# Nanobody design against a DUF2283 domain-containing protein

A phenylalanine set in a loop, with an aspartate as its neighbour, stands out in the binding site on this DUF2283 domain-containing protein from a Candidatus Pacearchaeota archaeon. Much of the remaining site lies on strands, where glutamates and aspartates mix with hydrophobic and small polar residues. The binder is a nanobody (VHH) of 115 residues.

Target sequence: MNKYIRFDFEYDGISDVLSIFDFNKPIKESIEFNEYLNIDLGKNGEIVGLEIFDVSKFLSVLNNDVDKNFFKKLKKVELVQADYRNNWFIAIILYSEDKQIYQQLPPIQKNRYVSPLIEYSSYNN

Starting design: QVQLQESGGGLVQPGGSLRLSCAASGSISSFHTVGWYRQPPGKQREWVATIRRLGTTSYADSVKGRFAISRDNAKNTVYLQMNDLKPEDTAVYYCNAYFRGRSSWGQGTQVTVSS

Structure prediction before any mutation:
């Protein structure tokens, strides 16, 4: 059963970066998946954060009608993760003032794209 | 919490070069993103360049081909090489270490491009 989990977020309109996070969820491992996407995982493989670079460009490639103003009006972000065979499937649900966007990320193979382990607890203030 | 200190600013003629440094008191290698921003006189702060932990870089259109960002995690330092400087590059330059929506900012270094 897919579980929609609400996260904190911040959009930097200057650099067009969307950060999705929860300081109460420790990071065990981070994956720099491609030029747009950093994925933070907890100790059990659960998603605990995302950073999306050039996010308006990233989403526009998928034919979404979004721009920087969509992200400036963002009100809520949820993530959902499914575990199927050898992949994690992660989706982002973005709620703006005027519309909602559901965007599935490319599948992440569990053993192929895992980046070096990163200990994060010292940076949570 | 990391503390950042910029250096390398100064006065330079148009067409000249400067190299800015951003030294970190904590481990900069644990931050996903480190960037340079600038605030021209009388204007809002604007983004210049970004480098991710594994070296992926991005640049504002106004500086592409002239500026180069790099990081040396062993020295806890990020650099901005600025070539072919123009009067419109005049600004206070700030570095920023960025992790999970939170930022650490330096105090800034002045760059002035004037004949």
């Amino acid at each position: 059963m897919n579980k929609y989990i609400r996260f904190d977020f911040e959009y930097d309109g200057i650099s067009d970066v969307l950060s999705i996070f929860d300081f109460n969820k420790p990071i065990k491992e981070s994956i720099e998946f491609n030029e747009y996407l950093n994925i933070d995982l907890g100790k059990n493989g659960e998603i605990v954060g995302l950073e999306i670079f050039d996010v308006s460009k990233f989403l526009s490639v998928l034919n979404n009608d979004v721009d920087k103003n969509f992200f400036k009006k963002l009100k809520k972000v949820e993530l959902v993760q499914a575990d199927y065979r050898n992949n994690w499937f992660i989706a982002i649900i973005l709620y703006s003032e005027d519309k909602q966007i559901y965007q599935q990320l490319p599948p992440i193979q569990k053993n192929r794209y895992v980046s070096p382990l990163i200990e994060y607890s010292s940076y949570n203030n | 919490q990391v503390q950042l200190q910029e250096s390398g600013g100064g006065l330079v003629q148009p067409g000249g070069s400067l190299r800015l440094s951003c030294a970190a008191s904590g481990s900069i290698s644990s931050f996903h993103t480190v960037g340079w921003y600038r605030q021209p006189p009388g204007k809002q702060r604007e983004w210049v360049a970004t480098i991710r932990r594994l070296g992926t870089t991005s640049y504002a259109d106004s500086v592409k081909g002239r500026f180069a960002i790099s990081r040396d995690n062993a020295k806890n330092t990020v650099y901005l090489q600025m070539n072919d400087l123009k009067p419109e590059d005049t600004a206070v330059y700030y570095c920023n270490a960025y992790f999970r929506g939170r930022s650490s900012w330096g105090q800034g270094t002045q760059v002035t491009v004037s004949s």

All structures and effects on binding described here are computed predictions, not measurements. Numbering runs sequentially along each chain and follows no antibody scheme. Target residues are labelled as such, and all others belong to the binder.

In the starting design, H32 and T33 of CDR1 meet target D40, E51 and F53, while R52 and L54 of CDR2 lie along the target segment from E32 to L37. In CDR3, Y98 rests on target V17, and F99, R100 and R102 gather around target F21, F23 and I27. Framework residues Y37 and W47 cover target I14. Each variant adds a single mutation to the best design so far.

1. The R100→G variant, modelled in complex with the target, is seemingly a weaker binder than the starting design. R100 in CDR3 lies against target F21, F23 and I27 and hydrogen-bonds to the backbone of target D22, K25 and V48. Glycine has no side chain to offer either the hydrophobic surface or the backbone, which probably explains why the variant has no reliable placement on the target.

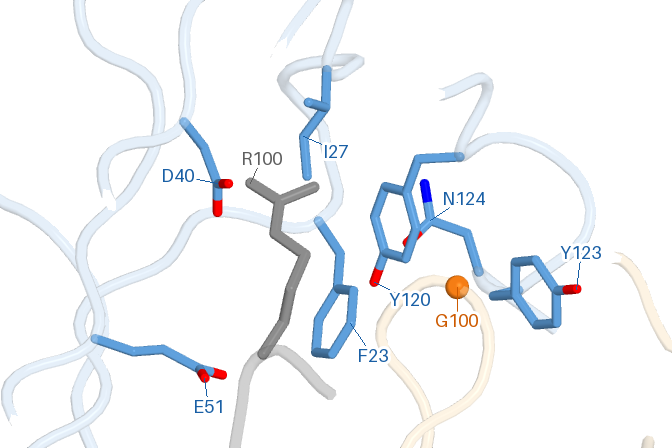
R100→G overlaid on the earlier design's pose near target F23, I27, D40 and E51, with the old side chain gray, the new residue orange and target residues blue. These views use one predicted model apiece and draw its polar contacts as dashes; only those that persist from model to model count as bonds in the text.

2. The R102→V variant's predicted engagement with the target fades. R102, also in CDR3, rests against the ring of target F23. Valine is hydrophobic but short and branched, so it may fail to reach that ring. The modelled complex is too uncertain to say where it ends up.

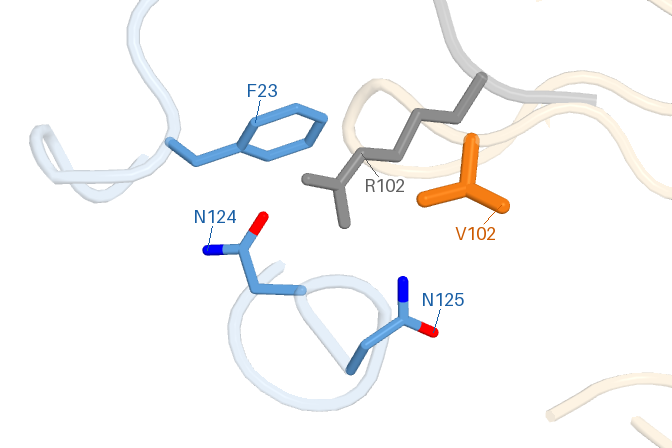
R102→V overlaid on the earlier design's pose, with target F23, N124 and N125.

3. T33→N in the binder is predicted to weaken binding to the target. This CDR1 threonine sits against target F53, whereas the asparagine variant finds no dependable binding arrangement. Trading a compact, methyl-bearing side chain for a polar amide plausibly makes a poorer partner for an aromatic ring. The starting design is still the best design so far.

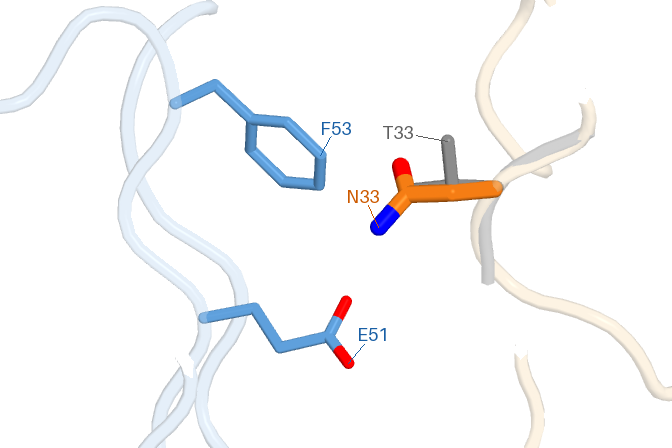
T33→N overlaid on the earlier design's pose, with target E51 and F53.

4. Modelled with the target, the V34→L variant appears to be a stronger binder. Neither valine nor leucine at this CDR1 position keeps a steady contact with the target, but Y98 in CDR3 gains a hydrogen bond to target S19. The effect is presumably indirect, with the larger side chain adjusting the nanobody's own packing and the way its loops are presented. V34→L is carried forward.

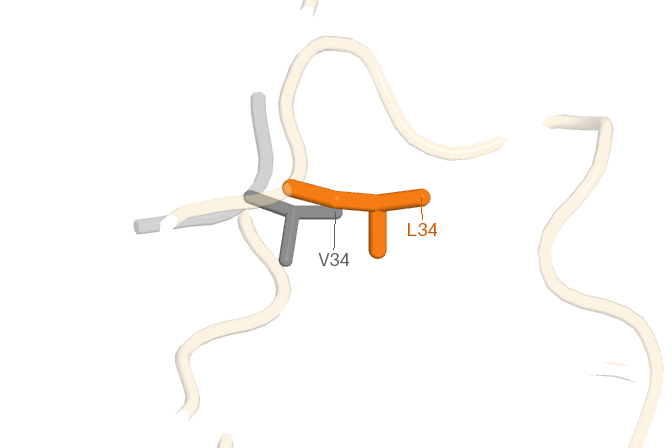
V34→L, with no target residue near enough to be drawn.

5. With R102→Q, predicted engagement falls sharply from that of the V34→L design. The arginine leans on target F23, and with glutamine the binder can no longer be placed with confidence. Glutamine retains some length but lacks the positive charge and broad guanidinium group, features that may suit an aromatic ring in an acidic site.

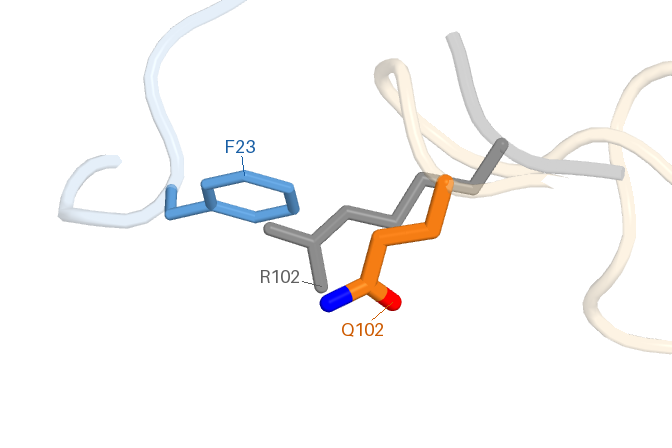
R102→Q beside target F23.

6. G101→Q is expected to weaken binding greatly. G101 sits between R100 and R102 in CDR3 and only grazes target E10 and F21. The glutamine variant gives no trustworthy complex. Light contact need not mean spare room: a side chain here may crowd the target, or the loop may need a backbone shape that glycine adopts most easily.

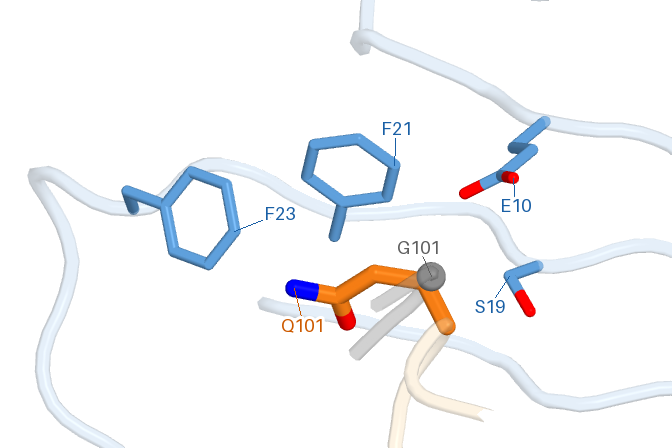
G101→Q with target E10, S19, F21 and F23.

7. The modelled F99→Y variant is seemingly a weaker binder. F99 in CDR3 makes a hydrophobic contact with target I27, which tyrosine only brushes, and H32 also loses its hydrogen bond to target D40. The added hydroxyl may shift the ring enough to disturb both its own packing and the seating of CDR1.

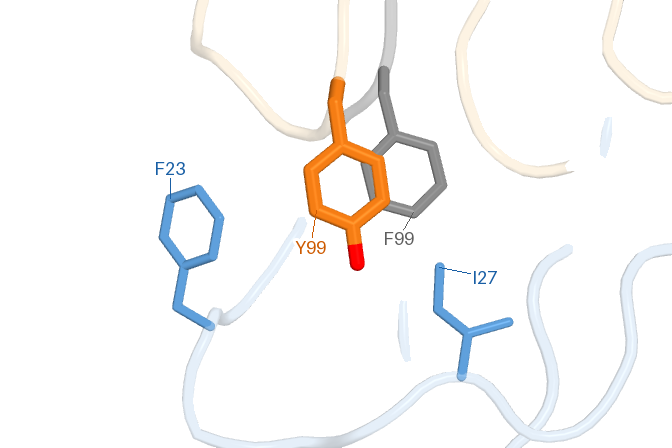
F99→Y with target F23 and I27.

8. The L54→F variant's computed engagement with the target declines. L54 in CDR2 rests on target E32 and also hydrogen-bonds to it through its own backbone. Phenylalanine preserves the packing but loses the hydrogen bond, which suggests that accommodating the ring pulls the backbone out of position.

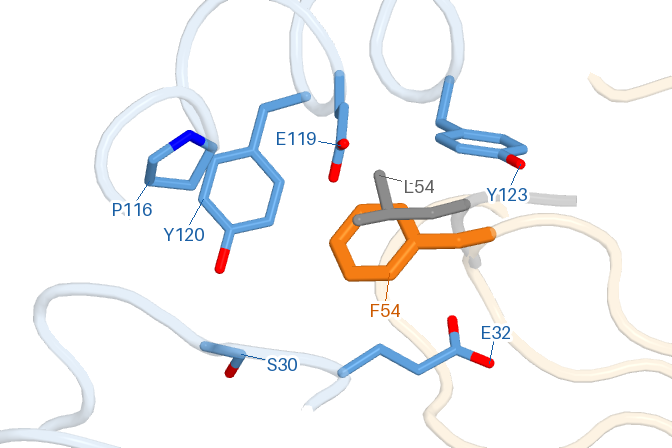
L54→F with target S30, E32, P116 and Y120.

9. R52→P in the binder greatly weakens predicted binding. In the best design so far, this CDR2 arginine forms a salt bridge with target E32, lies against target E32 and F53, and hydrogen-bonds to the backbone of target N34 and E35. Proline has no charge, donates no hydrogen bond and restricts the backbone. Any of these could explain why the variant settles into no convincing position.

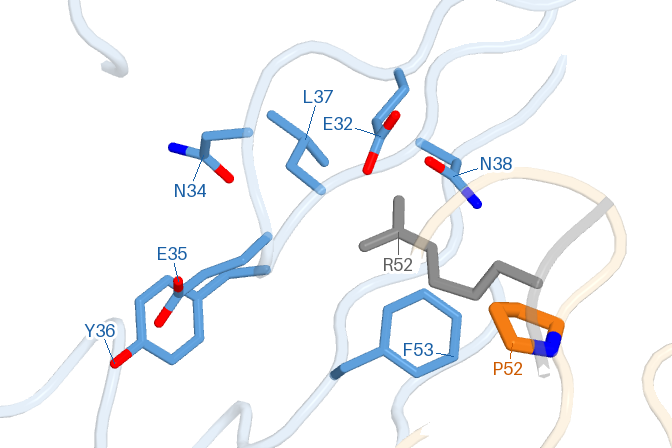
R52→P with target E32, N34, E35, L37 and F53.

10. The L54→N variant, as modelled, looks like a far weaker binder. Leucine's packing and backbone hydrogen bond at target E32 give way to a complex too uncertain to read. Asparagine is similar in size but polar, and it may favor another loop shape or competing hydrogen bonds. The contacts cannot settle the cause.

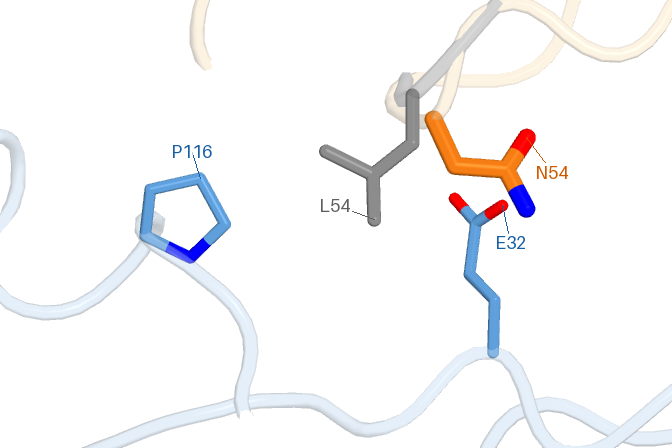
L54→N overlaid on the earlier design's pose, with target E32 and P116.

11. The Y98→R variant's predicted engagement with the target intensifies greatly. Y98 in CDR3 touches target S19 and hydrogen-bonds to it. Arginine keeps a bond to that serine and adds one to the backbone of target E10. Its flexible reach and hydrogen-bond donors seem well matched to these strands, and its charge probably suits the acidic surroundings of target E10 and D12. Y98→R is carried forward together with V34→L.

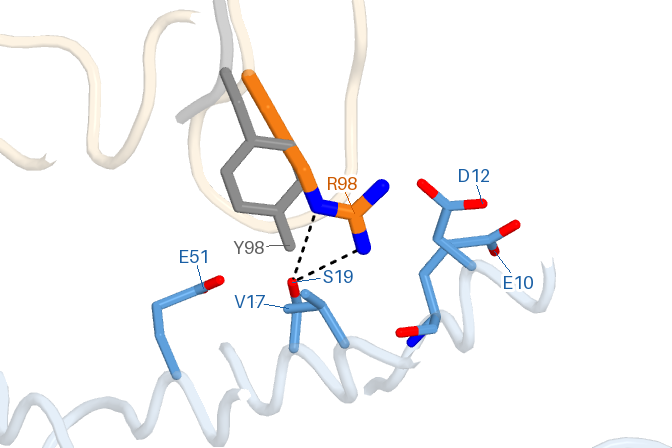
Y98→R with target E10, D12, V17, S19 and E51.

12. G101→D is predicted to weaken binding greatly relative to this double mutant. The glycine now lightly skirts target E10, S19, F21 and E51, and with aspartate no reliable complex emerges. Repulsion from the glutamates may contribute. However, neutral glutamine also fares badly here, so a need for glycine's small size or backbone freedom is the simpler inference.

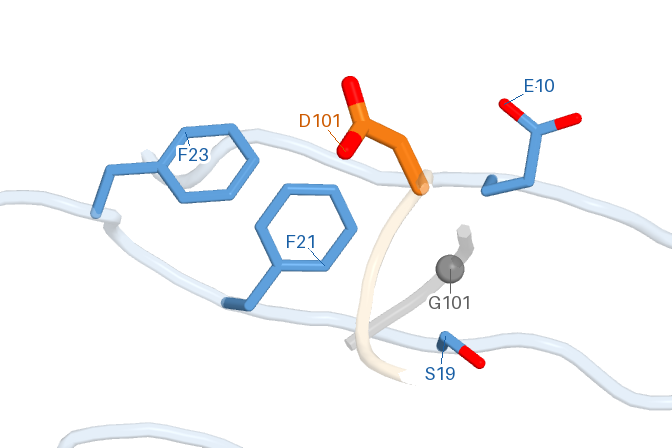
G101→D with target E10, S19, F21 and F23.

13. In the modelled complex, the R53→S variant is seemingly a much weaker binder. R53 in CDR2 hydrogen-bonds to target S30 and, through its backbone, to target E32. Serine makes only glancing contact with target S30, E32 and N38, and H32 loses its hold on target D40 and E51. New packing appears, of F31 on target I27 and S30 and of R98 on target D12, but it apparently cannot make up for the lost contacts.

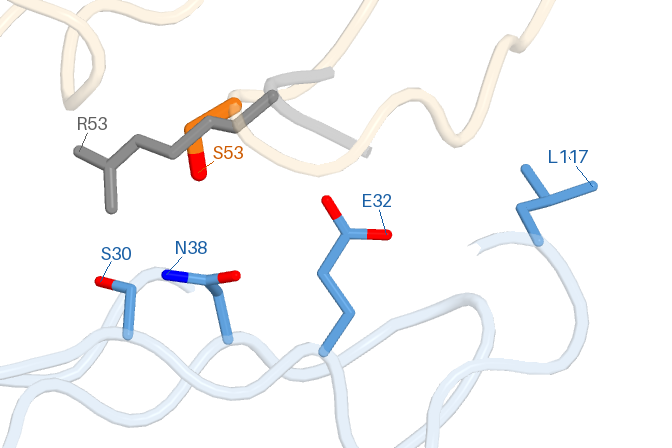
R53→S with target S30, E32, N38 and L117.

14. The L54→G variant's predicted engagement remains about steady. Glycine gives up the packing on target E32 but retains the backbone hydrogen bond to it. Phenylalanine does the reverse and fares worse, so the backbone seems to matter more here than the side-chain contact. The best design so far keeps its leucine.

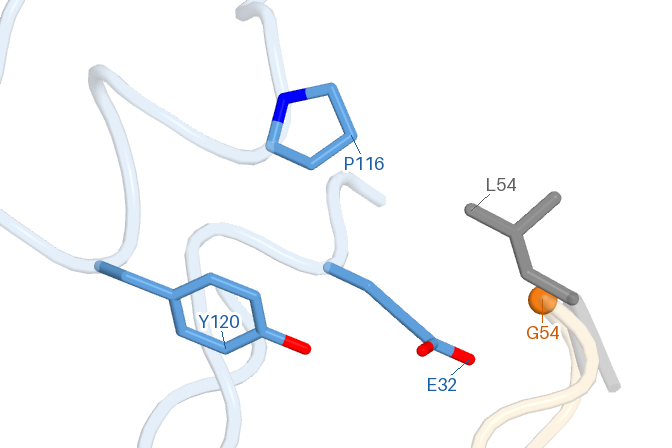
L54→G with target E32, P116 and Y120.

15. R102→Y in the binder weakens computed binding. An aromatic ring might seem a natural partner for target F23, yet tyrosine holds no lasting contact with the target where arginine did. Taken with valine and glutamine, this suggests that arginine's combination of reach, flexibility and positive charge is what fits the position.

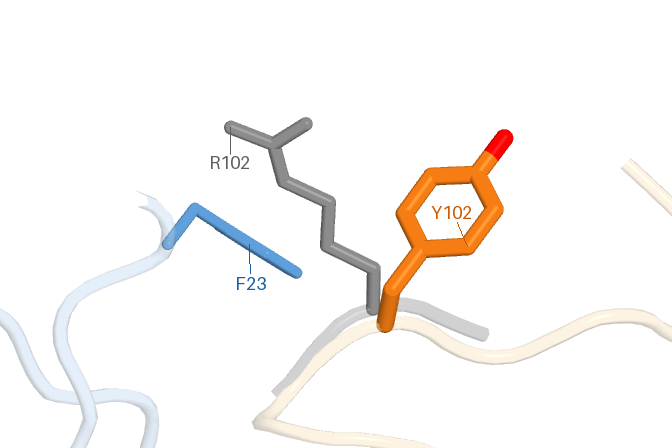
R102→Y beside target F23.

16. The H32→K variant, modelled with the target, appears to be a far weaker binder. H32 in CDR1 hydrogen-bonds to target D40 and fits against target D40 and E51. Lysine forms salt bridges with both, while R52 gains a hydrogen bond to target N38, and R53 bonds to and rests on target Y120. However, R52 loses its salt bridge with target E32. The contacts do not fully explain so large a drop, though the longer lysine may gain its charge pairs at the cost of histidine's close fit and the alignment of CDR2.

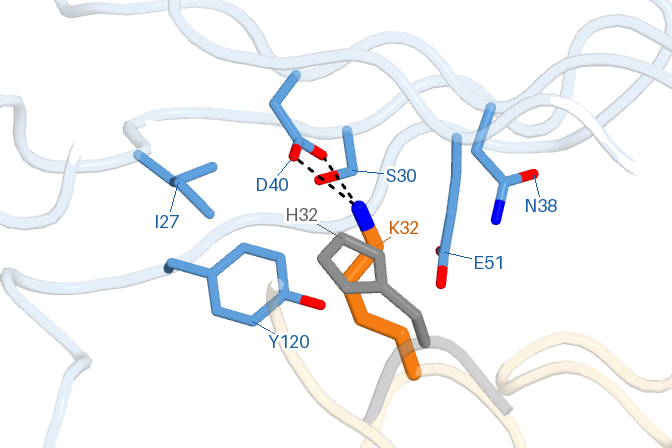
H32→K with target N38, D40, E51 and Y120.

17. With L54→I, modelled engagement with the target fades. Isoleucine retains both the backbone hydrogen bond to target E32 and the packing against it, so the contacts do not explain the result. Branching next to the backbone may strain a loop shape that leucine and glycine both tolerate.

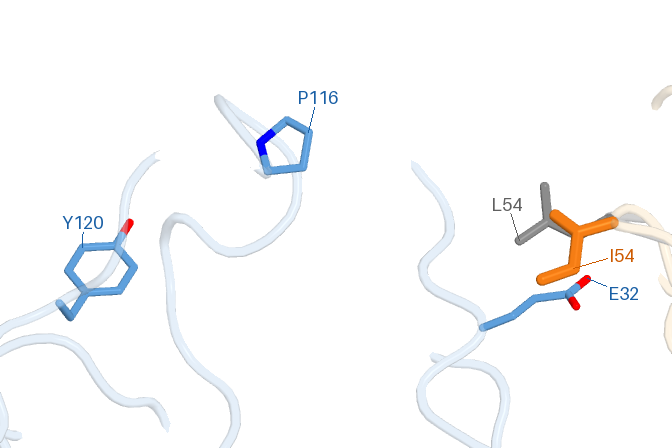
L54→I with target E32, P116 and Y120.

18. R100→K is expected to weaken binding greatly. Lysine keeps the positive charge, the contact with target F21, F23 and I27, and the hydrogen bond to the backbone of target K25. The bonds to the backbone of target D22 and V48 disappear, as does the one from R98 to target S19. Arginine's forked guanidinium group seems able to bridge backbone carbonyls that lysine's single amino group cannot span.

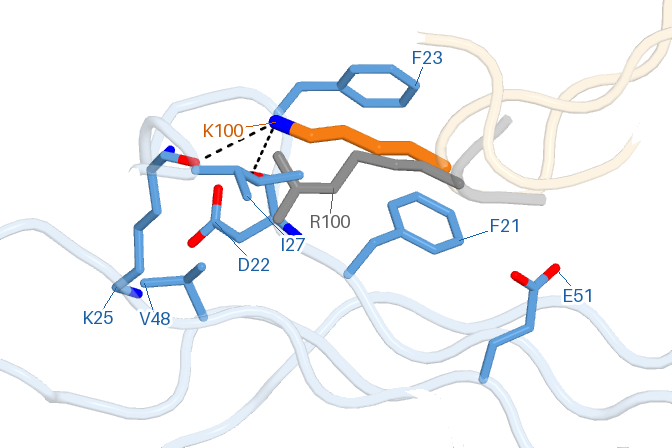
R100→K with target F21, D22, F23, K25, I27 and V48.

19. The modelled R100→N variant is seemingly a far weaker binder. In place of arginine's hydrophobic contacts and hydrogen bonds to the target backbone, it yields no well-defined complex. Asparagine can donate hydrogen bonds but is short and uncharged. Like glycine and lysine, it points to a need for both arginine's length and its particular head group.

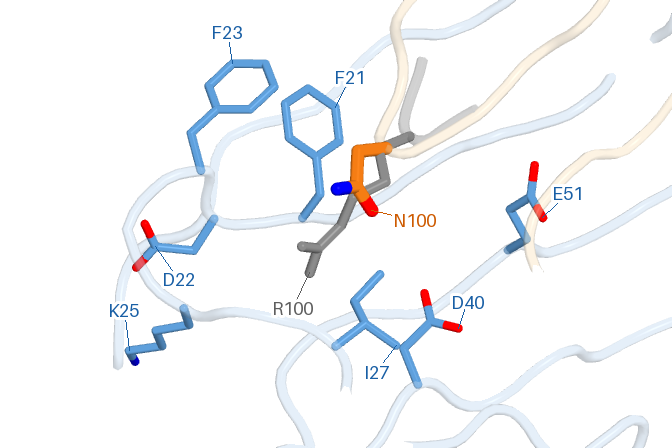
R100→N with target F21, D22, F23, K25 and I27.

The best design overall carries V34→L and Y98→R. It is predicted to bind far better than the starting design, and its interface is modelled with confidence.

Final design: QVQLQESGGGLVQPGGSLRLSCAASGSISSFHTLGWYRQPPGKQREWVATIRRLGTTSYADSVKGRFAISRDNAKNTVYLQMNDLKPEDTAVYYCNARFRGRSSWGQGTQVTVSS

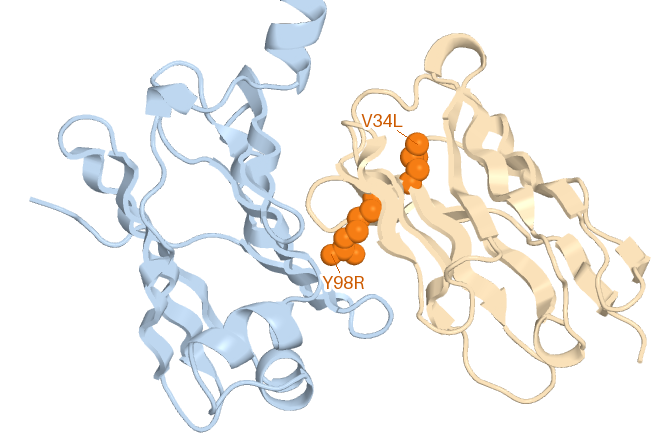
The whole final complex, with the target pale blue, the binder pale orange and the mutated side chains L34 and R98 as orange spheres.

The predictions favor a binder that meets this acidic site with well-placed arginines, several of which hydrogen-bond to the target's backbone. In CDR3, R100 lies across target F21, F23 and I27 while bonding to the backbone of target D22, K25 and V48. R98 links target S19 with the backbone of target E10, and R102 rests on target F23. In CDR2, R52 pairs with target E32 and bonds to the backbone just beyond it, while R53 holds target S30 and E32.

Around these, the predictions favor histidine at 32 against target D40 and E51, threonine at 33 against target F53, phenylalanine at 99 against target I27, and glycine at 101. Leucine is preferred to valine at 34, apparently as internal support. Position 54 accepts leucine or glycine, both of which keep the backbone bond to target E32, but fares worse with phenylalanine, isoleucine and especially asparagine. Framework Y37 and W47 cover target I14 and S15 in the final model, though no variant tests them.

The changes to avoid, on these predictions, are replacing the interface arginines, adding a side chain at 101, and making 33 or 99 more polar. Positive charge alone does not appear to be enough: lysine at either 32 or 100 greatly weakens predicted binding, which suggests that this target asks for shape and hydrogen-bond geometry as well as charge.